Client: My target is the C-terminal domain-containing protein of a bacterial gp17-like terminase large subunit. What is its binding site like?

Consultant: It combines helices, strands and loops, with hydrophobic side chains alongside lysine and arginines. All structures and binding effects here come from computation, not from experiments.

Client: The target sequence is: MIEQHWPRIAGLHCQADGGIAAVWLAHDKDADCVHLYDSCLFRREVLAVVADGIKARGGWVPIAWAPGGKDIVERLLERGLNTLTEPAKDSPALAEAASLEIWERMRSGRFKAARQLTEWLDEFQAFGRREGQVPLDGYPLMSATRHAASMLSWAMRKADRGRRNYPETAIV

My starting 67-residue minibinder is: MRKKEDDEFIFIGAVMVYGFIAIIKRGEPVTKEQAQEFLDILEKHSEEFEPEEVKEYRKLLKRALRR

A model of the two together, with the target as the first chain:
Amino acid sequence: MIEQHWPRIAGLHCQADGGIAAVWLAHDKDADCVHLYDSCLFRREVLAVVADGIKARGGWVPIAWAPGGKDIVERLLERGLNTLTEPAKDSPALAEAASLEIWERMRSGRFKAARQLTEWLDEFQAFGRREGQVPLDGYPLMSATRHAASMLSWAMRKADRGRRNYPETAIV
Amino acid sequence: MRKKEDDEFIFIGAVMVYGFIAIIKRGEPVTKEQAQEFLDILEKHSEEFEPEEVKEYRKLLKRALRR
Repeated sequence: MIEQHWPRIAGLHCQADGGIAAVWLAHDKDADCVHLYDSCLFRREVLAVVADGIKARGGWVPIAWAPGGKDIVERLLERGLNTLTEPAKDSPALAEAASLEIWERMRSGRFKAARQLTEWLDEFQAFGRREGQVPLDGYPLMSATRHAASMLSWAMRKADRGRRNYPETAIV
Repeated sequence: MRKKEDDEFIFIGAVMVYGFIAIIKRGEPVTKEQAQEFLDILEKHSEEFEPEEVKEYRKLLKRALRR
């Protein structure tokens, strides 16, 4: 159901315990609607397995990440994955701002998720009941979503795969 | 939820509304600010819900606003 011309971006979040979460977004630019079409939580997997899992979902898709994952991101880059050169900003204040933008998309019909992603949906519901600052840990699929969404301008169309990573709509 | 349950993708605002309605139905406390937010989502995106759901949820949310 994802149109081939919709640019795509993934988000990656690395937890201190070795867990790695990934989500995949496609951006319907005509409707300005984000579609979360895949997600995966890797629990204590060797990095080759993580890389293969990501490649199976499109190794050409740019991967947004946060500074706490730099070591893993560099190893994934060495394995041929398309990790972005600059990390997402993820201070508590910036995570709050990014979360508010995602919330606005959700309220206004501009954010959808695939029905089968039950782990993501369960985490979303738990995440949405909390109060206070956006937690930077403990909700890895939500963090991965935030990283991808905050760098949505870097999403890449499938037709452009193999080109250098830069914002497709740099003016937007 | 006939048409939306057949779609590959879910409007996440509807998930938020369903979750909030479940809280109300369990008798758990909610704020007027929350009830207004979800009423706004329901009314703005009523086509994402079944007509019977819209009717029921509107009633529950408006009741929460009157407390």

The first trial is G19M. Binder Gly19, in helix 1, has no steady target contact. Would methionine help or hurt?

Consultant: It is predicted to help, and joins the working design. Met19 rests against target Gln125 and Gly128, probably covering surface that glycine cannot reach.

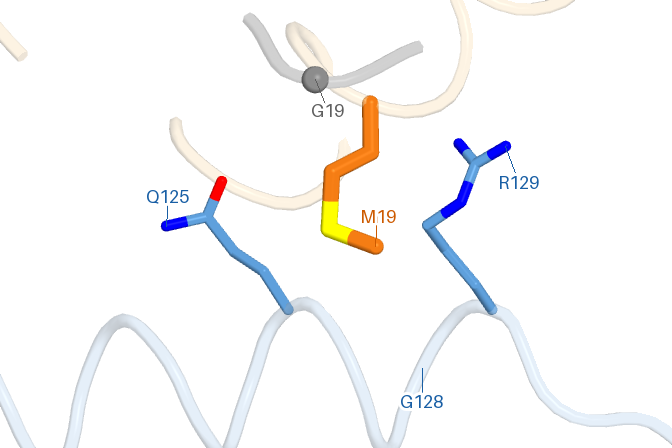
G19M near target Gln125, Gly128 and Arg129, with the old residue gray, the new one orange and the target blue. These views use one predicted model apiece and draw its polar contacts as dashes; some don't hold up in repeat predictions, and the text doesn't count them.

Client: Binder Glu8, in a loop, hydrogen-bonds to the backbones of target Met1 and Arg115. His45, in helix 2, grazes target Arg107, Ser108 and Gly109. If I introduce E8P and H45F, does binding go down?

Consultant: No, predicted binding rises sharply, and both are kept. Pro8 lies against target Met1 and retains the Arg115 backbone bond, while Phe45 packs against Arg107 and Gly109. Proline may stiffen the loop and phenylalanine may fit more snugly, but their shares cannot be separated.

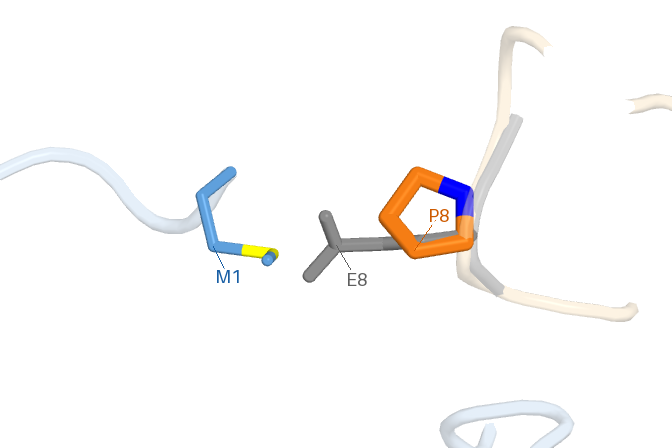
E8P beside target Met1.

Client: Binder Arg2, in a loop, has no lasting target contact. Is R2Q tolerated without loss of affinity?

Consultant: Yes, predicted affinity is about unchanged. Gln2 only brushes target Arg115, apparently too lightly to matter. The working design keeps Arg2.

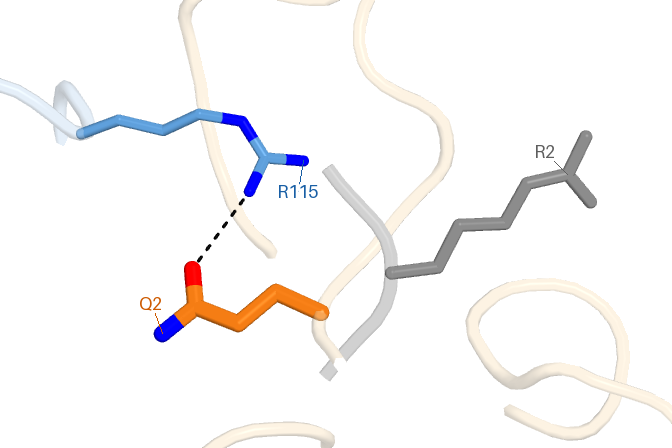
R2Q beside target Arg115.

Client: Binder Ile12, in helix 1, nestles among target Met106, Phe111, Ala113, Trp120 and Phe124, with a backbone bond to Phe111. Is binding with I12N stronger or weaker?

Consultant: Much weaker in the prediction, so Ile12 stays. No reliable pose emerges, but a polar amide probably suits this hydrophobic pocket poorly.

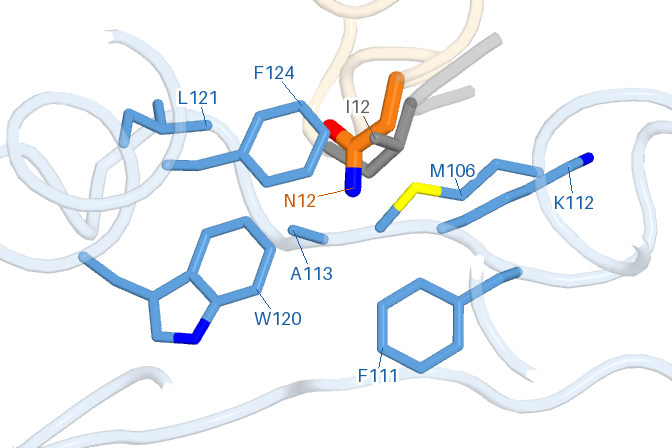
I12N among target Met106, Phe111, Trp120 and Phe124.

Client: Phe9, on the binder's strand, touches target Ile2, His35, Tyr37 and Lys112 through Ala114. Binder Phe45 covers target Arg107 and Gly109. Would F9L with F45I help or hurt?

Consultant: The pair is predicted to hurt badly and is dropped. Leu9 misses target Ile2 and Tyr37, and Ile45 scarcely reaches Gly109. Smaller side chains plausibly cover too little surface, though either substitution could be responsible.

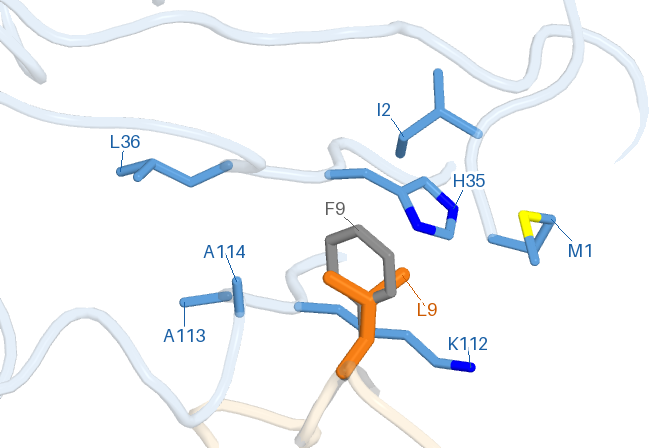
F9L near target Ile2, His35 and Lys112.

Client: Back to binder Ile12 in its hydrophobic pocket. If I introduce I12Q, does binding go down?

Consultant: Yes, modelled binding drops steeply, and isoleucine remains. Gln12 touches the same five target residues and keeps the backbone bond, so the contacts alone don't explain it. The likely cost is stripping water from an amide without offering it new hydrogen bonds.

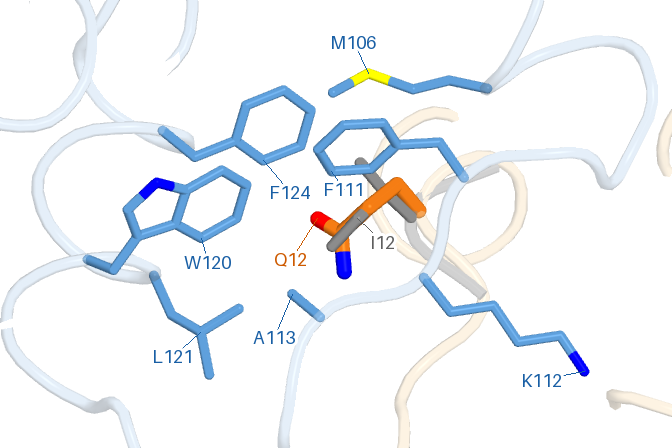
I12Q among target Met106, Phe111, Ala113, Trp120 and Phe124.

Client: Binder Phe9 spans the target patch around His35 and Tyr37. Is F9I tolerated without loss of affinity?

Consultant: No, much of the predicted affinity is lost, so it is set aside. There is no dependable pose to inspect. Isoleucine is hydrophobic too, but its branch next to the backbone may fit badly here.

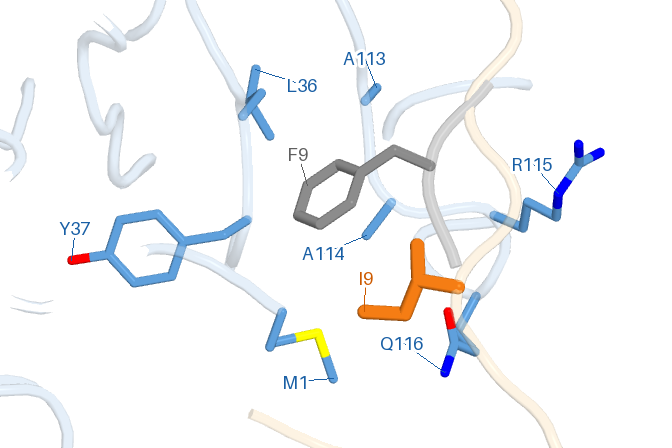
F9I overlaid on the earlier design's pose, near target Tyr37, Ala113 and Ala114.

Client: Binder Arg26, in helix 1, sits near the like charge of target Arg129, and Phe38, in helix 2, leans on target Trp103. With R26K and F38Y, stronger or weaker?

Consultant: Weaker, as modelled, and neither is kept. Neither new residue holds a steady target contact. Losing the Trp103 packing may outweigh any relief from repulsion, but the pair leaves that open.

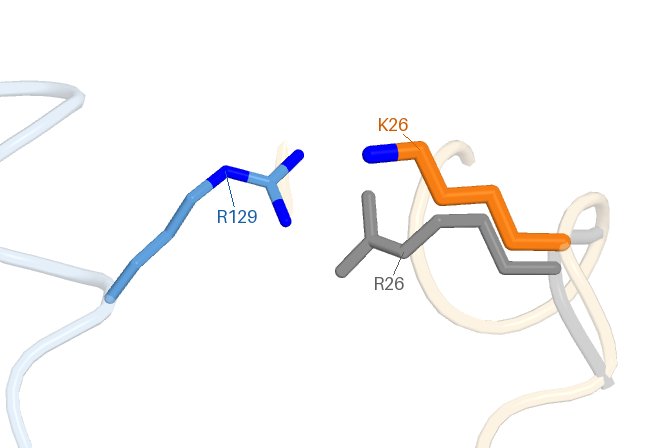
R26K beside target Arg129.

Client: Ile10, on the binder's strand, makes a backbone bond with target Ala113 and touches Arg115. Glu37, in helix 2, skims target Trp103 and Arg107. Would I10P with E37R help or hurt?

Consultant: Hurt, severely, by prediction, so both are discarded. No trustworthy pose results. Proline lacks the backbone NH used in strand pairing, and Arg37 could repel target Arg107, so either might do the damage.

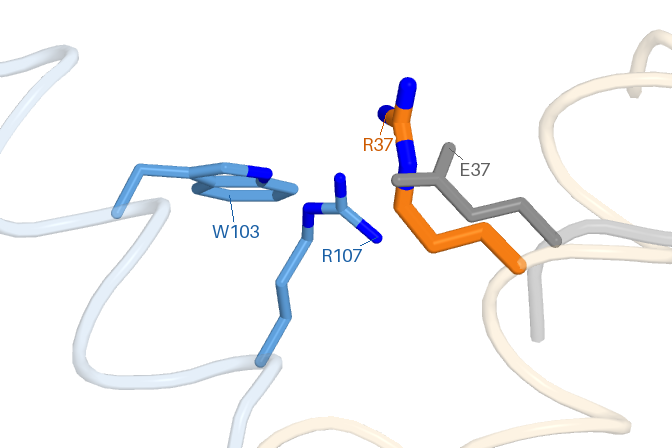
E37R overlaid on the earlier design's pose, near target Trp103 and Arg107.

Client: Binder Lys4, in a loop, rests on target Arg115, and Phe11, on the strand, lies over target Gly109 and Lys112. If I introduce K4R and F11R, does binding go down?

Consultant: Yes, computed binding drops, and the working design stands. Arg4 only grazes Arg115. Arg11 keeps both contacts but brings a positive charge beside Lys112, which may contribute to the loss.

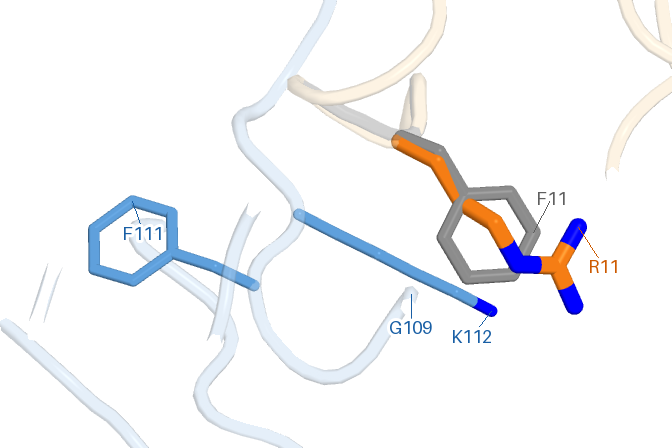
F11R near target Gly109, Phe111 and Lys112.

Client: Binder Phe9 reaches target Ile2, His35, Tyr37 and Lys112 through Ala114. Is F9M tolerated?

Consultant: Yes, with predicted affinity about the same, though Phe9 stays. Met9 gives up Ile2 and Tyr37 and holds the rest, perhaps because an unbranched chain adapts to the patch. Leucine loses those same contacts, so that loss alone is unlikely to explain the F9L and F45I result.

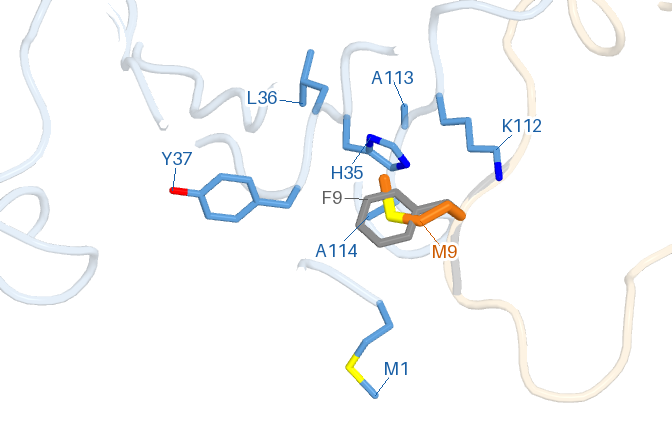
F9M near target His35, Tyr37 and Lys112.

Client: Now F9M at that same patch comes with R26N, replacing the binder arginine near target Arg129. Stronger or weaker?

Consultant: Weaker in the model, so the pair is dropped. Met9 packs as before, and Asn26 has no stable target contact. Since F9M alone is neutral, suspicion falls on R26N, at least in this combination. The contacts don't explain why removing a like charge would hurt.

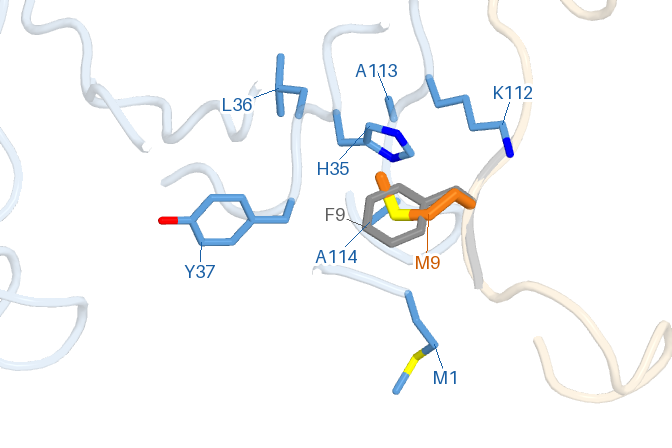
F9M near target His35, Tyr37, Ala113 and Ala114.

Client: Binder Pro8 touches target Met1 and bonds to the Arg115 backbone, while Phe11 covers target Gly109 and Lys112. Would P8E with F11K help or hurt?

Consultant: They are expected to hurt, and are not adopted. Glu8 regains its bond to the Met1 backbone, while Lys11 touches only Lys112. As with arginine, a positive side chain may be a poor replacement for the ring, although losing proline could also matter.

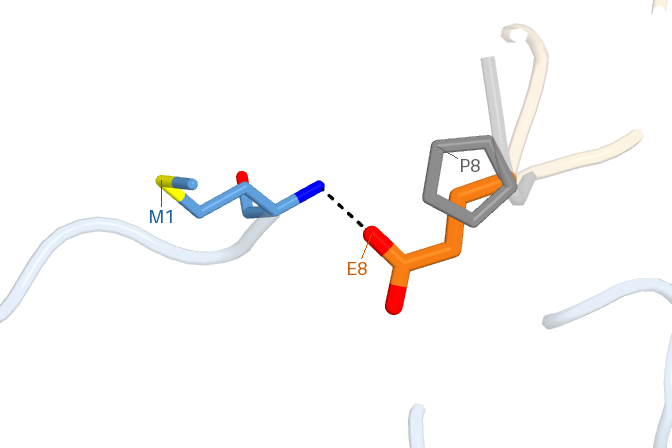
P8E beside target Met1.

Client: Binder Ile12 fills the pocket, and Phe38 meets target Trp103. If I introduce I12V and F38M, does binding go down?

Consultant: Yes, predicted binding falls a long way, so neither is kept. Val12 retains the pocket contacts and adds target Lys112, but Met38 leaves Trp103 and binder Phe45 slips off target Arg107. Valine may underfill the pocket, though its effect isn't isolated.

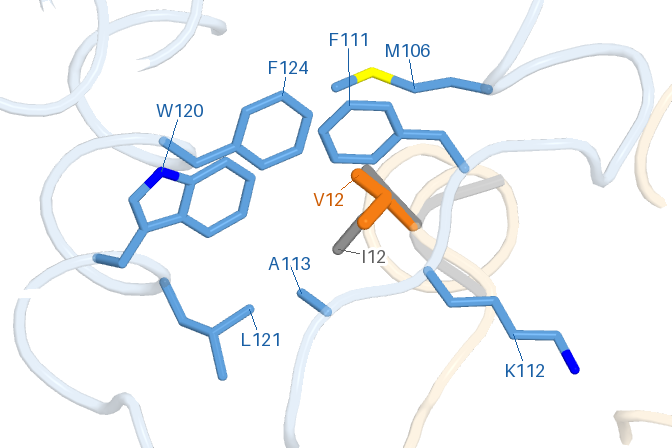
I12V among target Met106, Phe111, Trp120 and Phe124.

Client: Binder Met19 lies against target Phe124, Gln125 and Gly128, and Phe45 against target Arg107 and Gly109. Are the reversions M19G and F45H tolerated together?

Consultant: No, the predicted loss of affinity is large, and both are rejected. Gly19 makes no steady contact, while His45 bonds to the target's Arg107 backbone and touches Ser108. That bond apparently cannot replace the lost nonpolar packing.

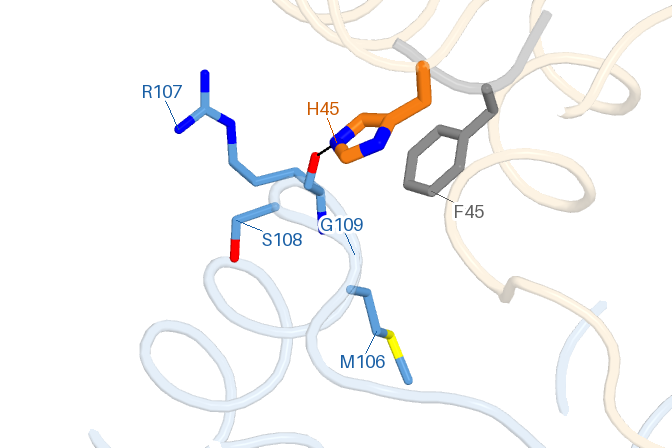
F45H near target Arg107, Ser108 and Gly109.

Client: Binder Lys4 contacts target Arg115, and Phe11 contacts target Gly109 and Lys112. With K4N and F11M, stronger or weaker?

Consultant: Weaker, by computation, so the working design is unchanged. Asn4 hardly reaches Arg115, and Met11 loses Gly109. Methionine is uncharged, so repulsion cannot explain every loss involving position 11. The flat ring may matter, but each replacement comes with a second substitution.

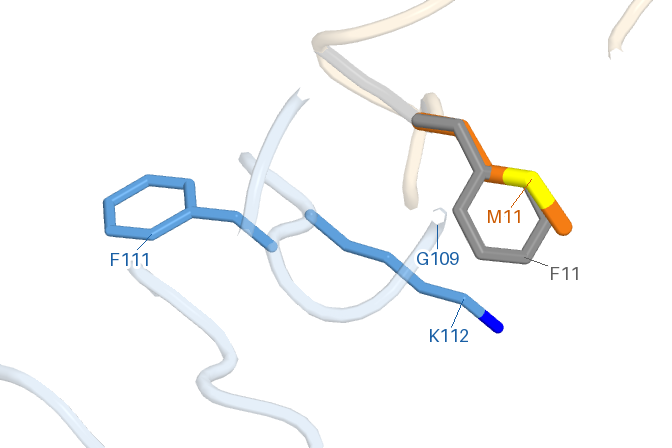
F11M near target Gly109, Phe111 and Lys112.

Client: In binder helix 2, Ile41 touches target Arg107 and Lys44 touches target Ser108. Would I41M with K44R help or hurt?

Consultant: Help, the prediction says, and both enter the working design. Those contacts persist, Arg44 adds a hydrogen bond to the Arg107 backbone, and binder Glu48 gains a salt bridge with target Arg115. Arginine's longer reach plausibly contributes, but the credit belongs to the pair.

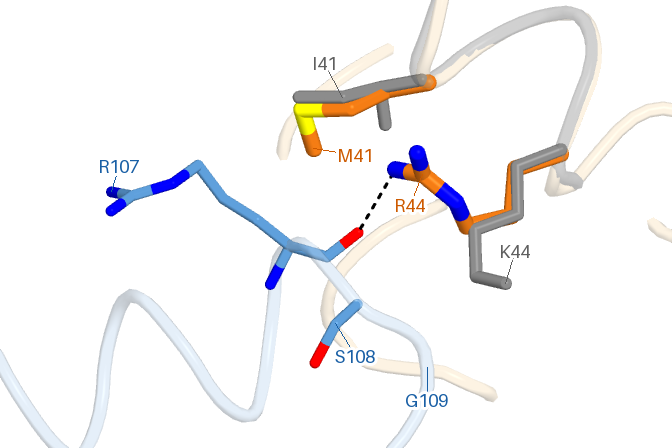
K44R and I41M near target Arg107, Ser108 and Gly109.

Client: Binder Gly13, in helix 1, just brushes target Met106, and Phe45 still covers target Arg107 and Gly109. If I introduce G13D and F45L, does binding go down?

Consultant: Yes, modelled binding drops heavily, and neither is kept. Asp13 touches Arg107 and bonds to the Gly109 backbone, but Leu45 loses contact. Binder Ile12 also leaves target Ala113, and the Glu48 salt bridge disappears. Aspartate may crowd a tight spot, leucine may fall short, or both.

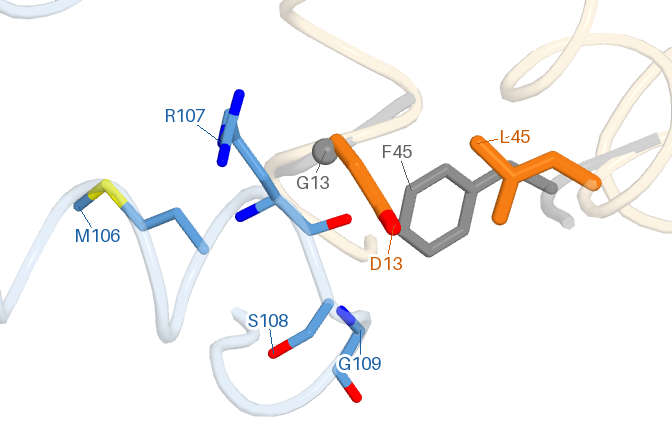
G13D and F45L near target Met106, Arg107 and Gly109.

Client: Binder Pro8 has its backbone bond to target Arg115, and Ile12 sits in the pocket. Are P8D and I12K tolerated together?

Consultant: No, predicted affinity is far lower, so they are dropped. No credible pose is available. Burying a lysine would probably be costly, in line with the other polar replacements there, though Asp8 may add to it.

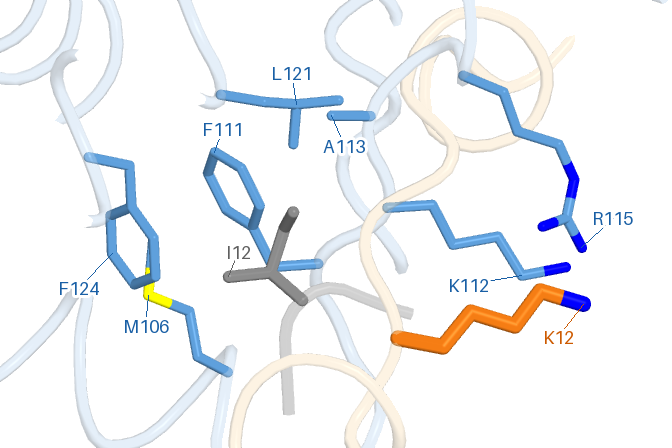
I12K overlaid on the earlier design's pose, among target Met106, Phe111 and Phe124.

Client: Which design comes out best overall?

Consultant: The one carrying E8P, G19M, I41M, K44R and H45F. It is predicted to bind far better than the start, with a confidently modelled interface. Its sequence is: MRKKEDDPFIFIGAVMVYMFIAIIKRGEPVTKEQAQEFLDMLERFSEEFEPEEVKEYRKLLKRALRR

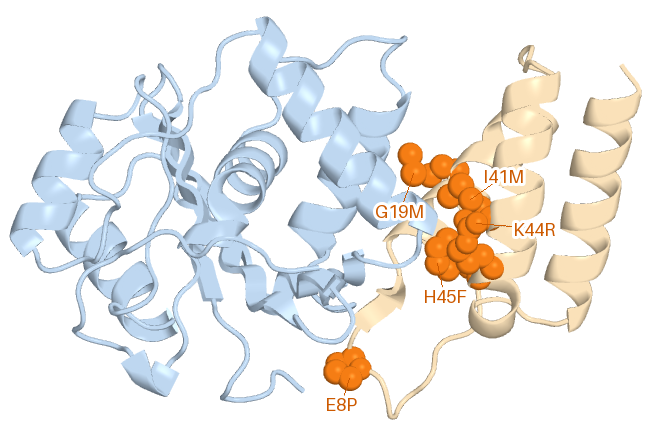
The final complex, with the target pale blue, the binder pale orange and side chains that differ from the start as orange spheres.

Client: So what does this target want from a binder?

Consultant: The predictions favor backbone bonds from binder positions 7 to 12 to target Phe111, Ala113 and Arg115, surrounded by well-fitting hydrophobic side chains. Isoleucine suits position 12, in the target pocket lined by Met106, Phe111, Trp120 and Phe124. Position 9 takes phenylalanine or methionine, and methionine at 19 extends the interface to target Gln125 and Gly128.

On evidence from paired substitutions, they also favor binder Pro8, phenylalanines at 11, 38 and 45, glycine at 13, and Met41 with Arg44 against target Arg107 and Ser108. Binder Arg26 seems worth keeping despite the nearby like charge.

They disfavor polar side chains at 12 and isoleucine at 9. Less certainly, they argue against proline at 10, positive charge at 11 or 37, and smaller side chains at 45.